Binding a dehydratase with a nanobody

A histidine on a loop, with a phenylalanine next to it, is the landmark of this site on 3-hydroxyacyl-[acyl-carrier-protein] dehydratase from Chitinophaga, an enzyme of fatty acid synthesis. The binder is a nanobody (VHH). All structures and binding outcomes here are computed by structure prediction, and none is measured.

Target sequence: MLENSFYTITQEERGDNSIAVTVRLDAGHSIFAGHFPGQPVVPGVCMMQIVKELLDKGTAQNTLLRHGSNIKFLNFIDPVKQPEVNITVQYVAQPDASWKVSANIRFGEIIFFKFQGNFISQTT

Starting nanobody: EVQLQASGGGLVQPGGSLRLSCAASGIIFSLFPMSWYRQAPGKQREVVATIFTPDLIDYQDSVEGRFTISRDMAKNTVYLQMNSLKPEDTAVYFCNADDGTLPELDYWGQGTQVTVSS

The predicted pose of the binder on its target:
């Protein structure tokens, strides 16, 4: 769980099939001591984990990735130079009880991360 | 210095199994997605599987259900278990931690040859 540790949500907007947030990154987080010394860069695993956490928040479910049809790391995020980013997650329920998901991380015209894929809900 | 070395290839018959290993050094292993790629003769290199976390694993459609990616954090090693191998799986297999954060990971190394012959 990265929320309220690696990042905090400062603004949140929900639609019927979407969640859009502004997050503030914790540039002092211990992850950046190892990634990378002297040059903090948000790890790709963290970007994917944040998308999952927002999807779970938007759907009120615990999900697992089933398939990533398009996963692109487009630009580095330096949390010191870019402390806030905008994240949008769109999700559409499928007949097989999965979620078709599209997500991006951006700020203004800069796109850092794009994702398209499919998630399944874990059953209790 | 980041180093990734794939091994465990070989010659197998169709329907056979192989387990590939990729030893990693010079990175904090848990902070990187780990991917297996393959390149068949005359074809472009393609991603086969990527593991971000145990909950976030992606497979190419043609290998899903047959291949399993996993990692051992204690050994800094990612594995590819390949079952039900087909002739079309014949390729050189590479590992990479490509999420765009390490420019020096442009180096693919030698890879490991997998040959599935009828």
């Amino acid at each position: 769980m990265l929320e309220n540790s690696f990042y905090t949500i400062t603004q949140e907007e929900r639609g019927d099939n979407s969640i859009a947030v502004t997050v503030r990154l914790d540039a002092g987080h211990s992850i950046f001591a190892g990634h990378f010394p002297g040059q903090p860069v948000v790890p790709g695993v963290c970007m994917m984990q944040i998308v999952k956490e927002l999807l779970d928040k938007g759907t009120a479910q615990n999900t697992l990735l089933r398939h990533g049809s398009n996963i692109k790391f487009l630009n580095f995020i330096d949390p010191v130079k870019q402390p806030e980013v905008n994240i949008t997650v769109q999700y559409v329920a499928q007949p097989d009880a999965s979620w078709k998901v599209s997500a991006n991380i951006r700020f203004g015209e800069i796109i850092f991360f794009k994702f398209q894929g499919n998630f399944i809900s874990q059953t209790t | 210095e980041v180093q990734l070395q794939a091994s465990g290839g070989g010659l197998v018959q169709p329907g056979g199994s192989l387990r590939l290993s990729c030893a990693a050094s010079g990175i904090i292993f848990s902070l990187f997605p780990m991917s297996w790629y393959r390149q068949a003769p005359g074809k472009q290199r393609e991603v086969v599987a990527t593991i971000f976390t145990p909950d976030l694993i992606d497979y190419q459609d043609s290998v899903e259900g047959r291949f399993t990616i996993s990692r051992d954090m204690a050994k800094n090693t990612v594995y590819l278990q390949m079952n039900s191998l087909k002739p079309e799986d014949t390729a050189v297999y590479f590992c990479n931690a490509d999420d765009g954060t390490l420019p020096e990971l442009d180096y693919w190394g030698q890879g490991t040859q997998v040959t599935v012959s009828s």

Residues are numbered sequentially along each chain, without an antibody scheme. In the starting design, the nanobody's CDR1 and CDR3 loops gather around the landmark pair, target His35 and Phe36. CDR2 lies against a target helix bearing Met48 and Lys52 and a strand running from Leu64 to Gly68. Each mutant is made from the best design so far and compared with it.

1. P33E is predicted to impair binding. Pro33 in CDR1 rests against target Val45, and the glutamate mutant cannot be placed reliably on the target. A charged side chain probably suits this nonpolar spot poorly, and the loop may also miss proline's rigidity. The starting design stays.

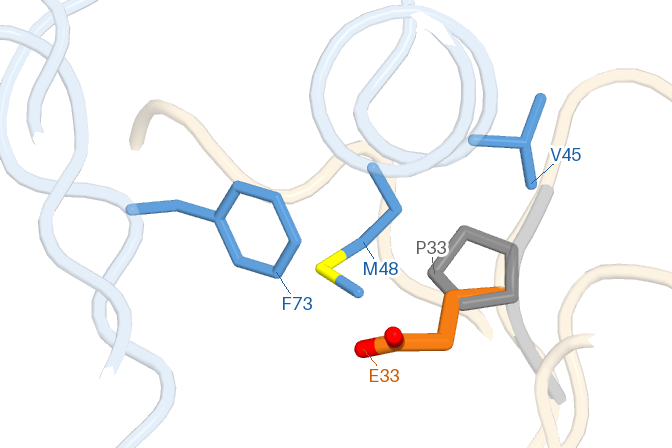
P33E laid onto the earlier design's pose, with the old side chain gray, the new one orange, and target Val45, Met48 and Phe73 blue. Only one of the repeated predictions is pictured each time, with dashes for its possible hydrogen bonds; the text counts only contacts that most of the models share.

2. F32Y gives a poorer predicted binder. Phe32 in CDR1 lies against target His35 and Phe36, while the mutant has no dependable pose. Tyrosine adds only a hydroxyl, which may lack room or a hydrogen-bond partner here. Phe32 is kept.

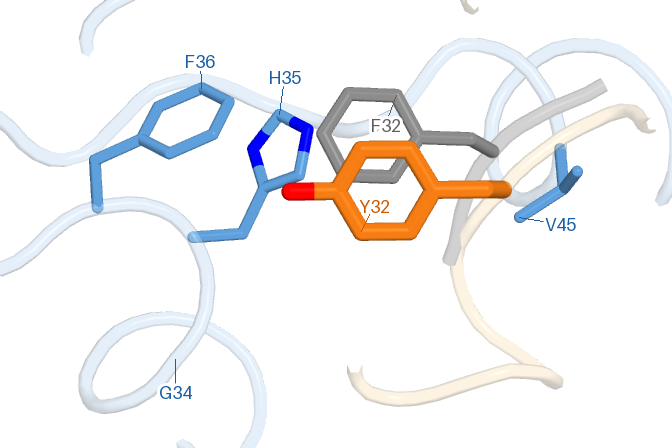
F32Y beside target Gly34, His35, Phe36 and Val45.

3. D98E is predicted to improve binding greatly. Asp98 in CDR3 only grazes target Phe73, and the longer glutamate has no steady target contact, so direct contacts do not explain the gain. Elsewhere, binder Thr53 gains a hydrogen bond to target Gln49, and binder Thr101 settles against target Phe73. Binder Phe52 and Asp58 lose their packing against target Val45 and Gly68, respectively. The mutation may act by shifting how the loops sit. It is carried forward.

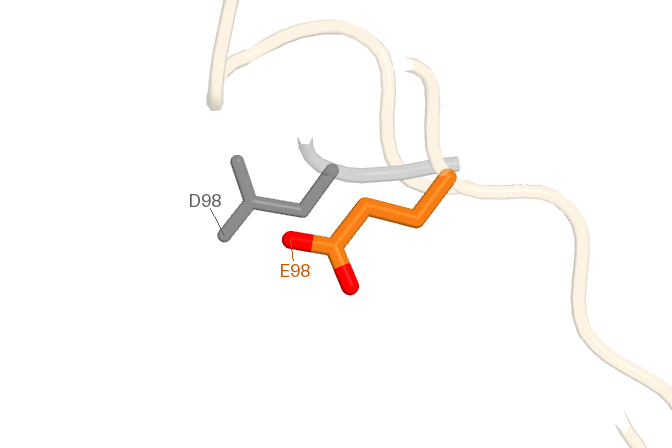
D98E, with no target residue near enough to be drawn.

4. D58G is expected to hurt badly. Asp58 in CDR2 lies against target His67 and hydrogen-bonds both to it and to the backbone of target Gly68. Glycine has no side chain to do this work, and the mutant's placement becomes uncertain, suggesting that Asp58 anchors CDR2 to the strand. The mutation is dropped.

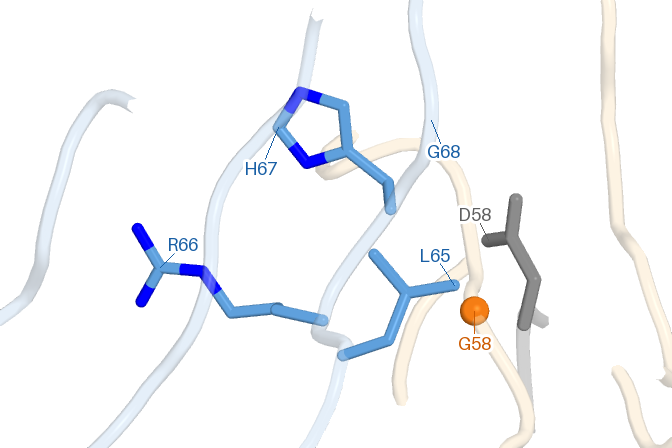
D58G beside target Leu65, Arg66, His67 and Gly68.

5. With D58S, predicted binding is reduced. Serine still touches target His67 and bonds to the Gly68 backbone, but the hydrogen bond to His67 is lost, as is the one between binder Thr53 and target Gln49. A small polar side chain seems to do part of aspartate's job, which fits a milder loss than with glycine. Asp58 stays.

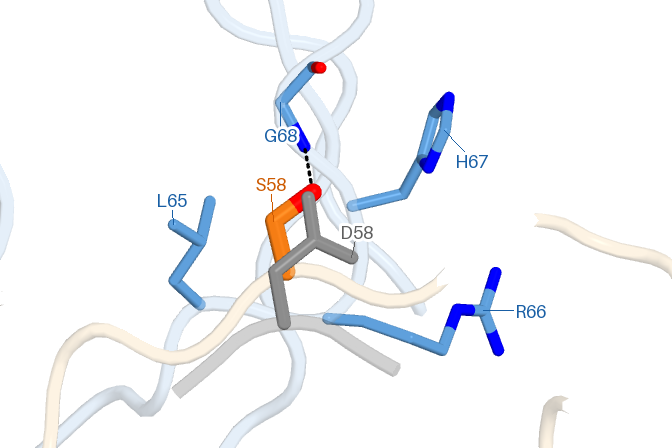
D58S beside target Leu65, Arg66, His67 and Gly68.

6. The L56V mutant is expected to be a much weaker binder. Leu56 in CDR2 nestles among target Met48, Lys52, Leu65 and Phe119, where helix meets strands. With valine, no clear binding arrangement emerges. Valine is also hydrophobic, but it is shorter and branches next to the backbone, so it probably cannot fill the same space. Leucine is retained.

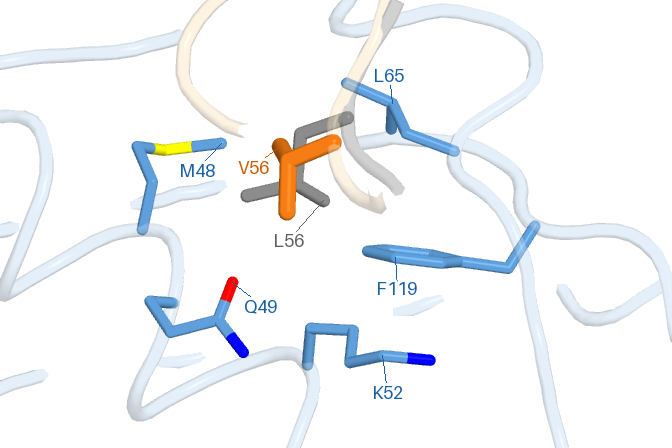
L56V among target Met48, Gln49, Lys52, Leu65 and Phe119.

7. D99F is predicted to impair binding severely. Asp99 in CDR3, which initially bonds to the backbone of target Gly44, bonds to target His35 in the best design so far. Phenylalanine cannot make that side-chain hydrogen bond and needs more room, and either may explain why the mutant lacks a reliable pose. Asp99 stays.

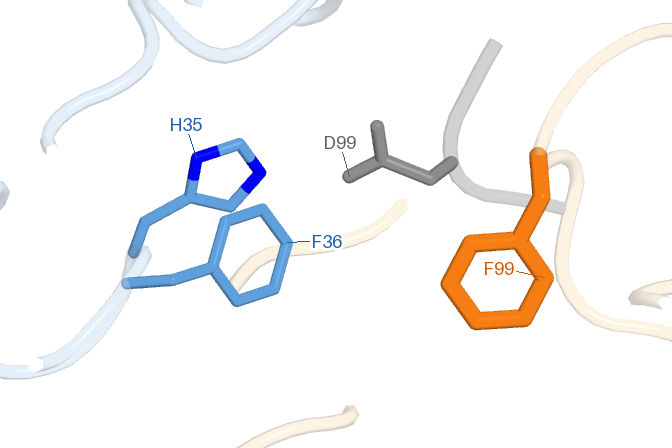
D99F laid onto the earlier design's pose, near target His35 and Phe36.

8. F52Y+I57L is expected to help. Both mutations lie in CDR2. Tyr52 rests against target Met48 and Leu65 as phenylalanine does, keeping an aromatic ring on a nonpolar patch, and Leu57, like isoleucine, only brushes target Leu65 and Arg66. These unchanged contacts do not explain the gain, and neither mutation can be credited alone. Both join D98E in the best design so far.

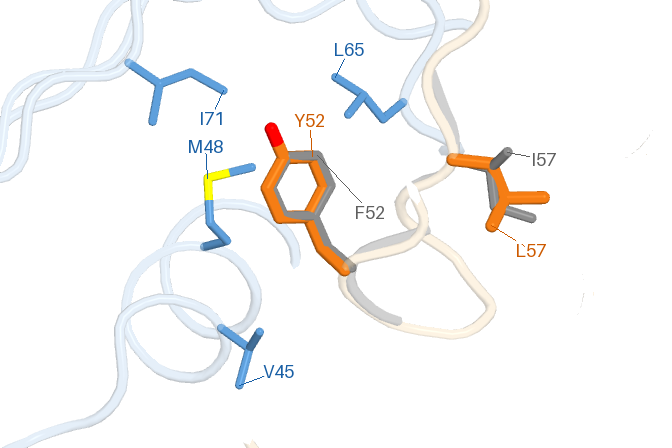
F52Y+I57L with target Val45, Met48, Leu65 and Ile71.

9. D58Y+D99L makes a far poorer predicted binder. The two aspartates supply hydrogen bonds in separate parts of the site, Asp58 to target His67 and Gly68, and Asp99 to target His35. With larger, uncharged residues at both positions, the nanobody finds no convincing placement. Losing these polar contacts is a plausible cause, though each mutation's share is unknown. Neither is kept.

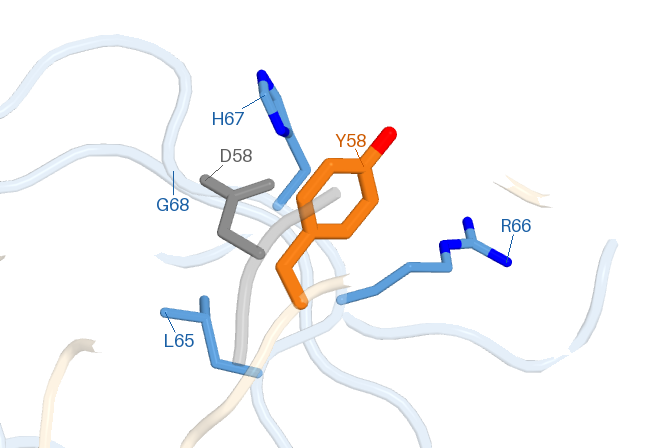
D58Y beside target Leu65, Arg66, His67 and Gly68.

10. Predicted binding is sharply reduced by F32L. In the best design so far, Phe32 only skims target Val45, and leucine does the same, so local contacts explain little. Farther away, binder Thr101 and Leu102 gain contact with target Phe76, while binder Asp55 loses its packing against target Leu64 and its backbone hydrogen bond with Leu65. The ring may help set the seating of the whole nanobody, and it is retained.

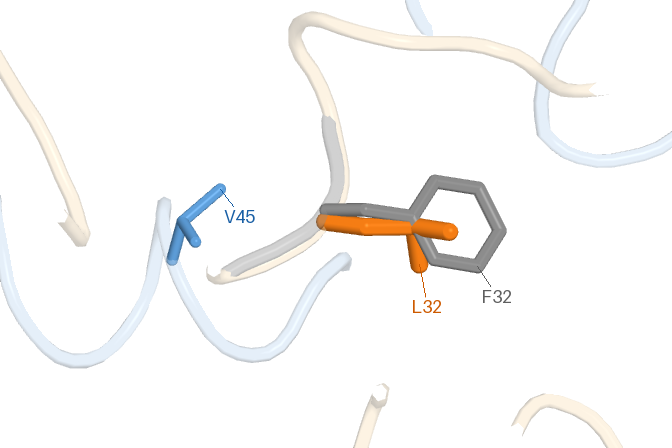
F32L near target Val45.

11. D99F, now in the design carrying F52Y+I57L, is again expected to hurt greatly. The aspartate that bonds to target His35 is removed, and the pose is again uncertain. The CDR2 changes apparently do not make up for it, so Asp99 remains.

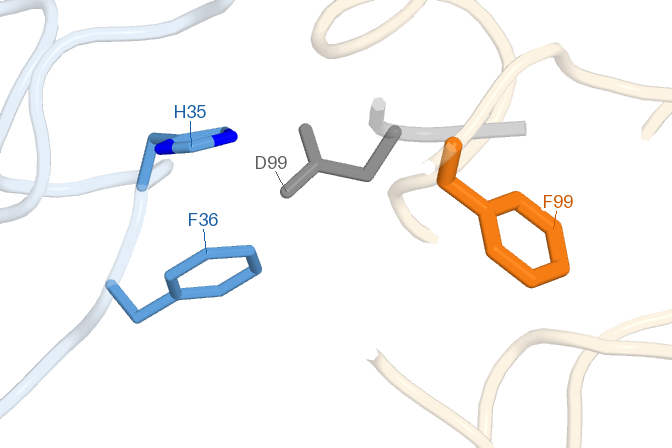
D99F overlaid on the earlier design's pose, with target His35 and Phe36.

12. T101S is expected to give a much weaker binder. Thr101 in CDR3 sits against target Phe73. Serine makes only glancing contact with that ring and with target His35, Val41 through Gly44, and Phe76. Since serine keeps the hydroxyl, threonine's methyl group probably provides the snug fit. Thr101 is kept.

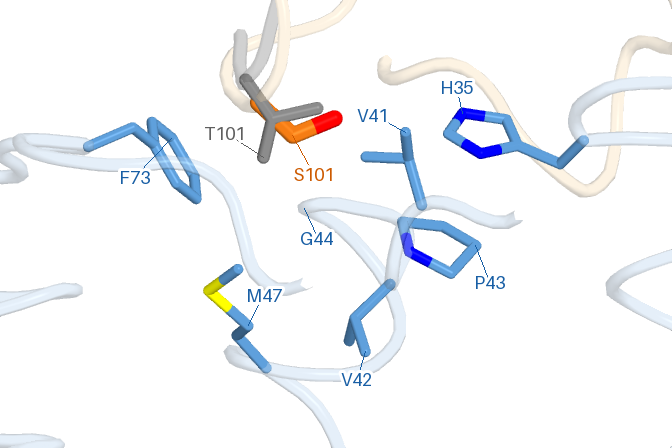
T101S among target His35, Val41, Val42, Pro43, Gly44, Met47 and Phe73.

13. Y52K+G100F is predicted to impair binding greatly. Tyr52 covers target Met48 and Leu65, and Gly100 in CDR3 lightly touches target Phe73, but the mutant's contacts cannot be assigned with confidence. Lysine may bring a charge onto a nonpolar patch, and phenylalanine may crowd the loop. The two effects cannot be separated, and both mutations are dropped.

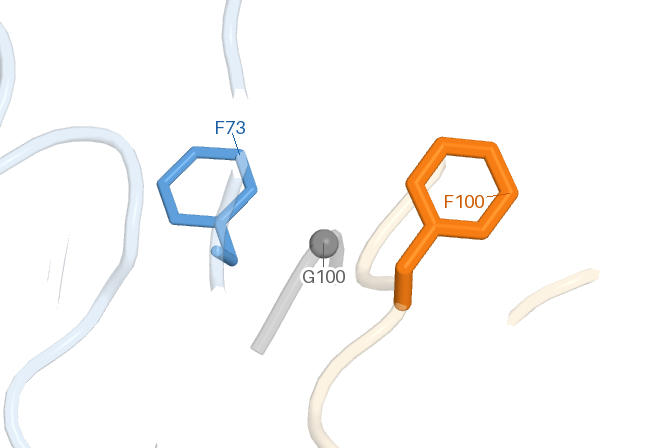
G100F laid onto the earlier design's pose, near target Phe73.

14. With I28P, predicted binding is improved. Proline in CDR1 lies against target Gly34 just as isoleucine does, and binder Phe32 regains contact with target Phe36. Proline restricts the backbone, so it may hold CDR1 in a shape that presents Phe32 well. I28P is carried forward.

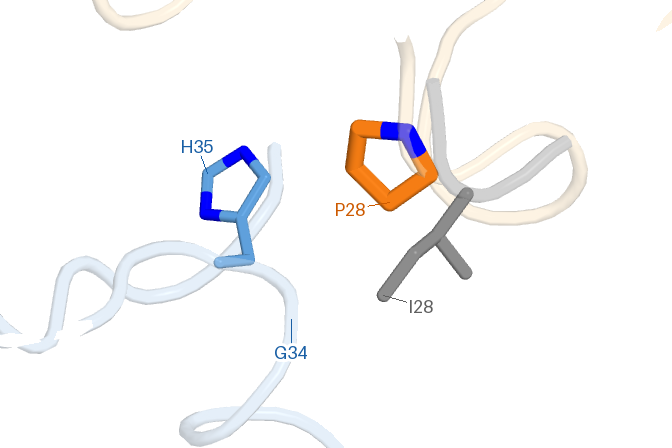
I28P beside target Gly34 and His35.

15. The L31I mutant is a far poorer predicted binder. The nanobody's Leu31, in CDR1, contacts the target's Ile31 and His35. The new isoleucine keeps His35 but trades target Ile31 for Pro43 and Val45, and binder Phe32 loses target Phe36. The two side chains are isomers, so the position of the branch probably matters here. Leu31 stays.

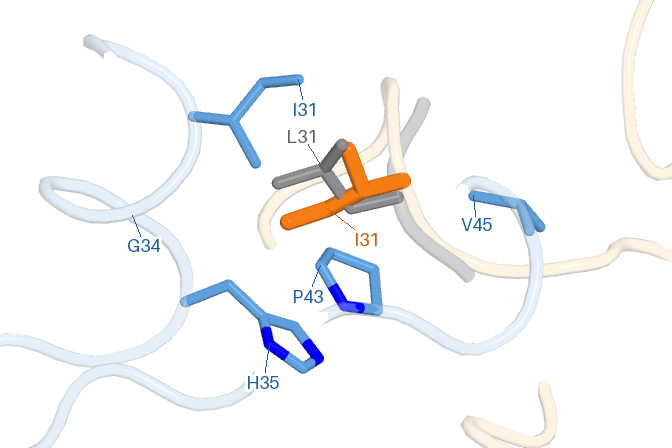
Binder mutation L31I among target Ile31, Gly34, His35, Pro43 and Val45.

16. D99F+T101S is expected to hurt severely. It alters both the residue that bonds to target His35 and the one that leans on target Phe73, and no trustworthy pose results. Each mutation alone is strongly unfavorable in an earlier design, and there is no sign that the smaller serine makes useful room for phenylalanine. Neither is kept.

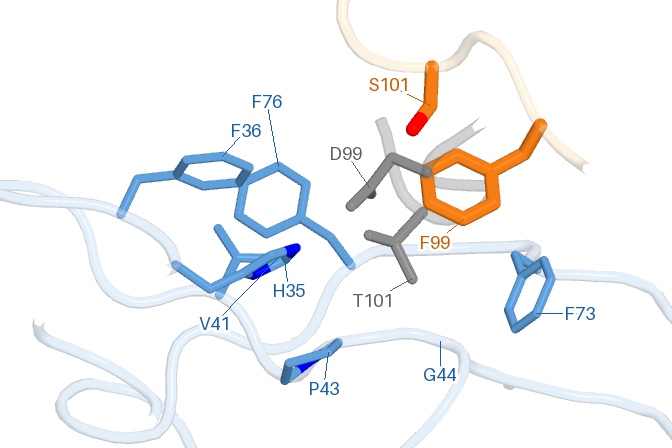
D99F+T101S laid onto the earlier design's pose, with target His35, Phe36, Val41, Pro43, Gly44, Phe73 and Phe76.

17. With D99F alone in the Pro28 design, predicted binding is greatly reduced. Replacing the partner of target His35 once more leaves the pose unresolved. The same result in different backgrounds suggests that the problem lies with phenylalanine at this position. Asp99 is retained.

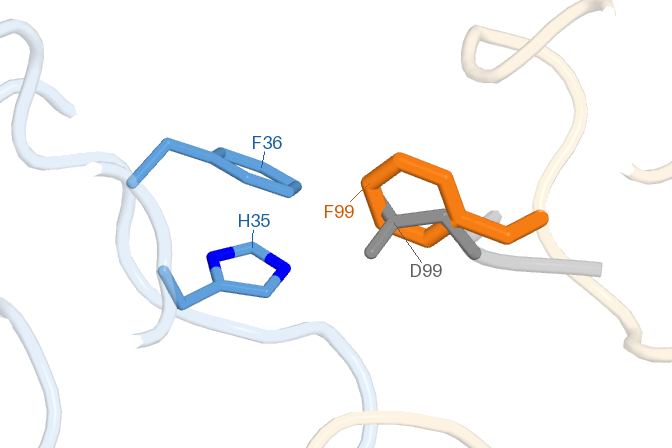
D99F superimposed on the earlier design's pose, beside target His35 and Phe36.

18. F32Y+D99F is expected to yield a much weaker binder. Binder Phe32 and Asp99 engage the neighboring target residues Phe36 and His35, respectively, and the double mutant has no well-defined placement. This agrees with the earlier predictions for each mutation alone, and both are discarded.

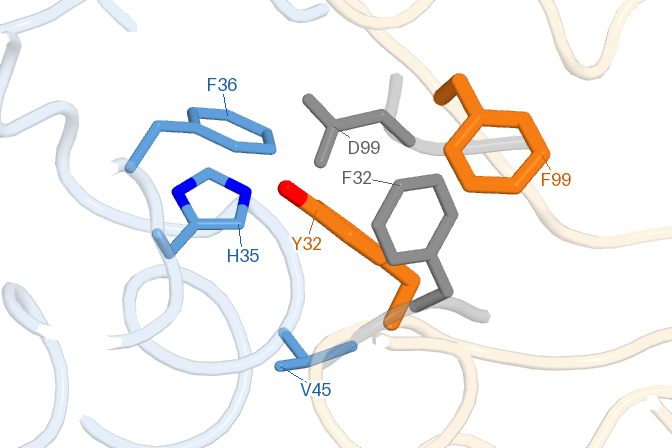
F32Y+D99F laid onto the earlier design's pose, with target His35, Phe36 and Val45.

The best design overall is mutant 14, which carries I28P+F52Y+I57L+D98E. It is a far better predicted binder than the starting nanobody, and its interface is modelled with confidence.

Final nanobody: EVQLQASGGGLVQPGGSLRLSCAASGIPFSLFPMSWYRQAPGKQREVVATIYTPDLLDYQDSVEGRFTISRDMAKNTVYLQMNSLKPEDTAVYFCNAEDGTLPELDYWGQGTQVTVSS

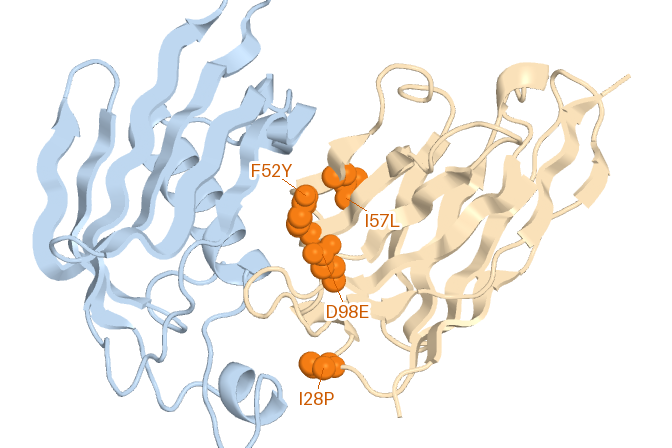
The whole final complex, with the target pale blue, the nanobody pale orange, and the side chains changed by I28P+F52Y+I57L+D98E as orange spheres.

Along the target's helix and strand, the predictions favor a CDR2 that combines nonpolar packing with hydrogen bonds. Binder Leu56 reaches among target Met48, Lys52, Leu65 and Phe119, and an aromatic ring at position 52 covers target Met48, Leu65 and Ile71. Around them, binder Asp58 bonds to target His67 and Gly68, Thr53 bonds to target Gln49, and the backbone of Asp55 pairs with that of target Leu65.

Around target His35 and Phe36, they favor leucine at binder position 31, phenylalanine at 32 and a hydrogen-bonding aspartate at 99, with binder Leu102 and Leu105 also lying against Phe36. Nearby, proline at 33 suits target Val45, and threonine at 101 suits target Phe73.

The predictions disfavor shortening the side chains at binder positions 56, 58 and 101, moving the branch at 31, and placing tyrosine or leucine at 32, glutamate at 33 or phenylalanine at 99. Even conservative swaps can be costly among these residues. The favored changes are Glu98, Pro28 and the Tyr52 and Leu57 pair, which add little direct contact of their own and may instead help the loops present the contacts they already have.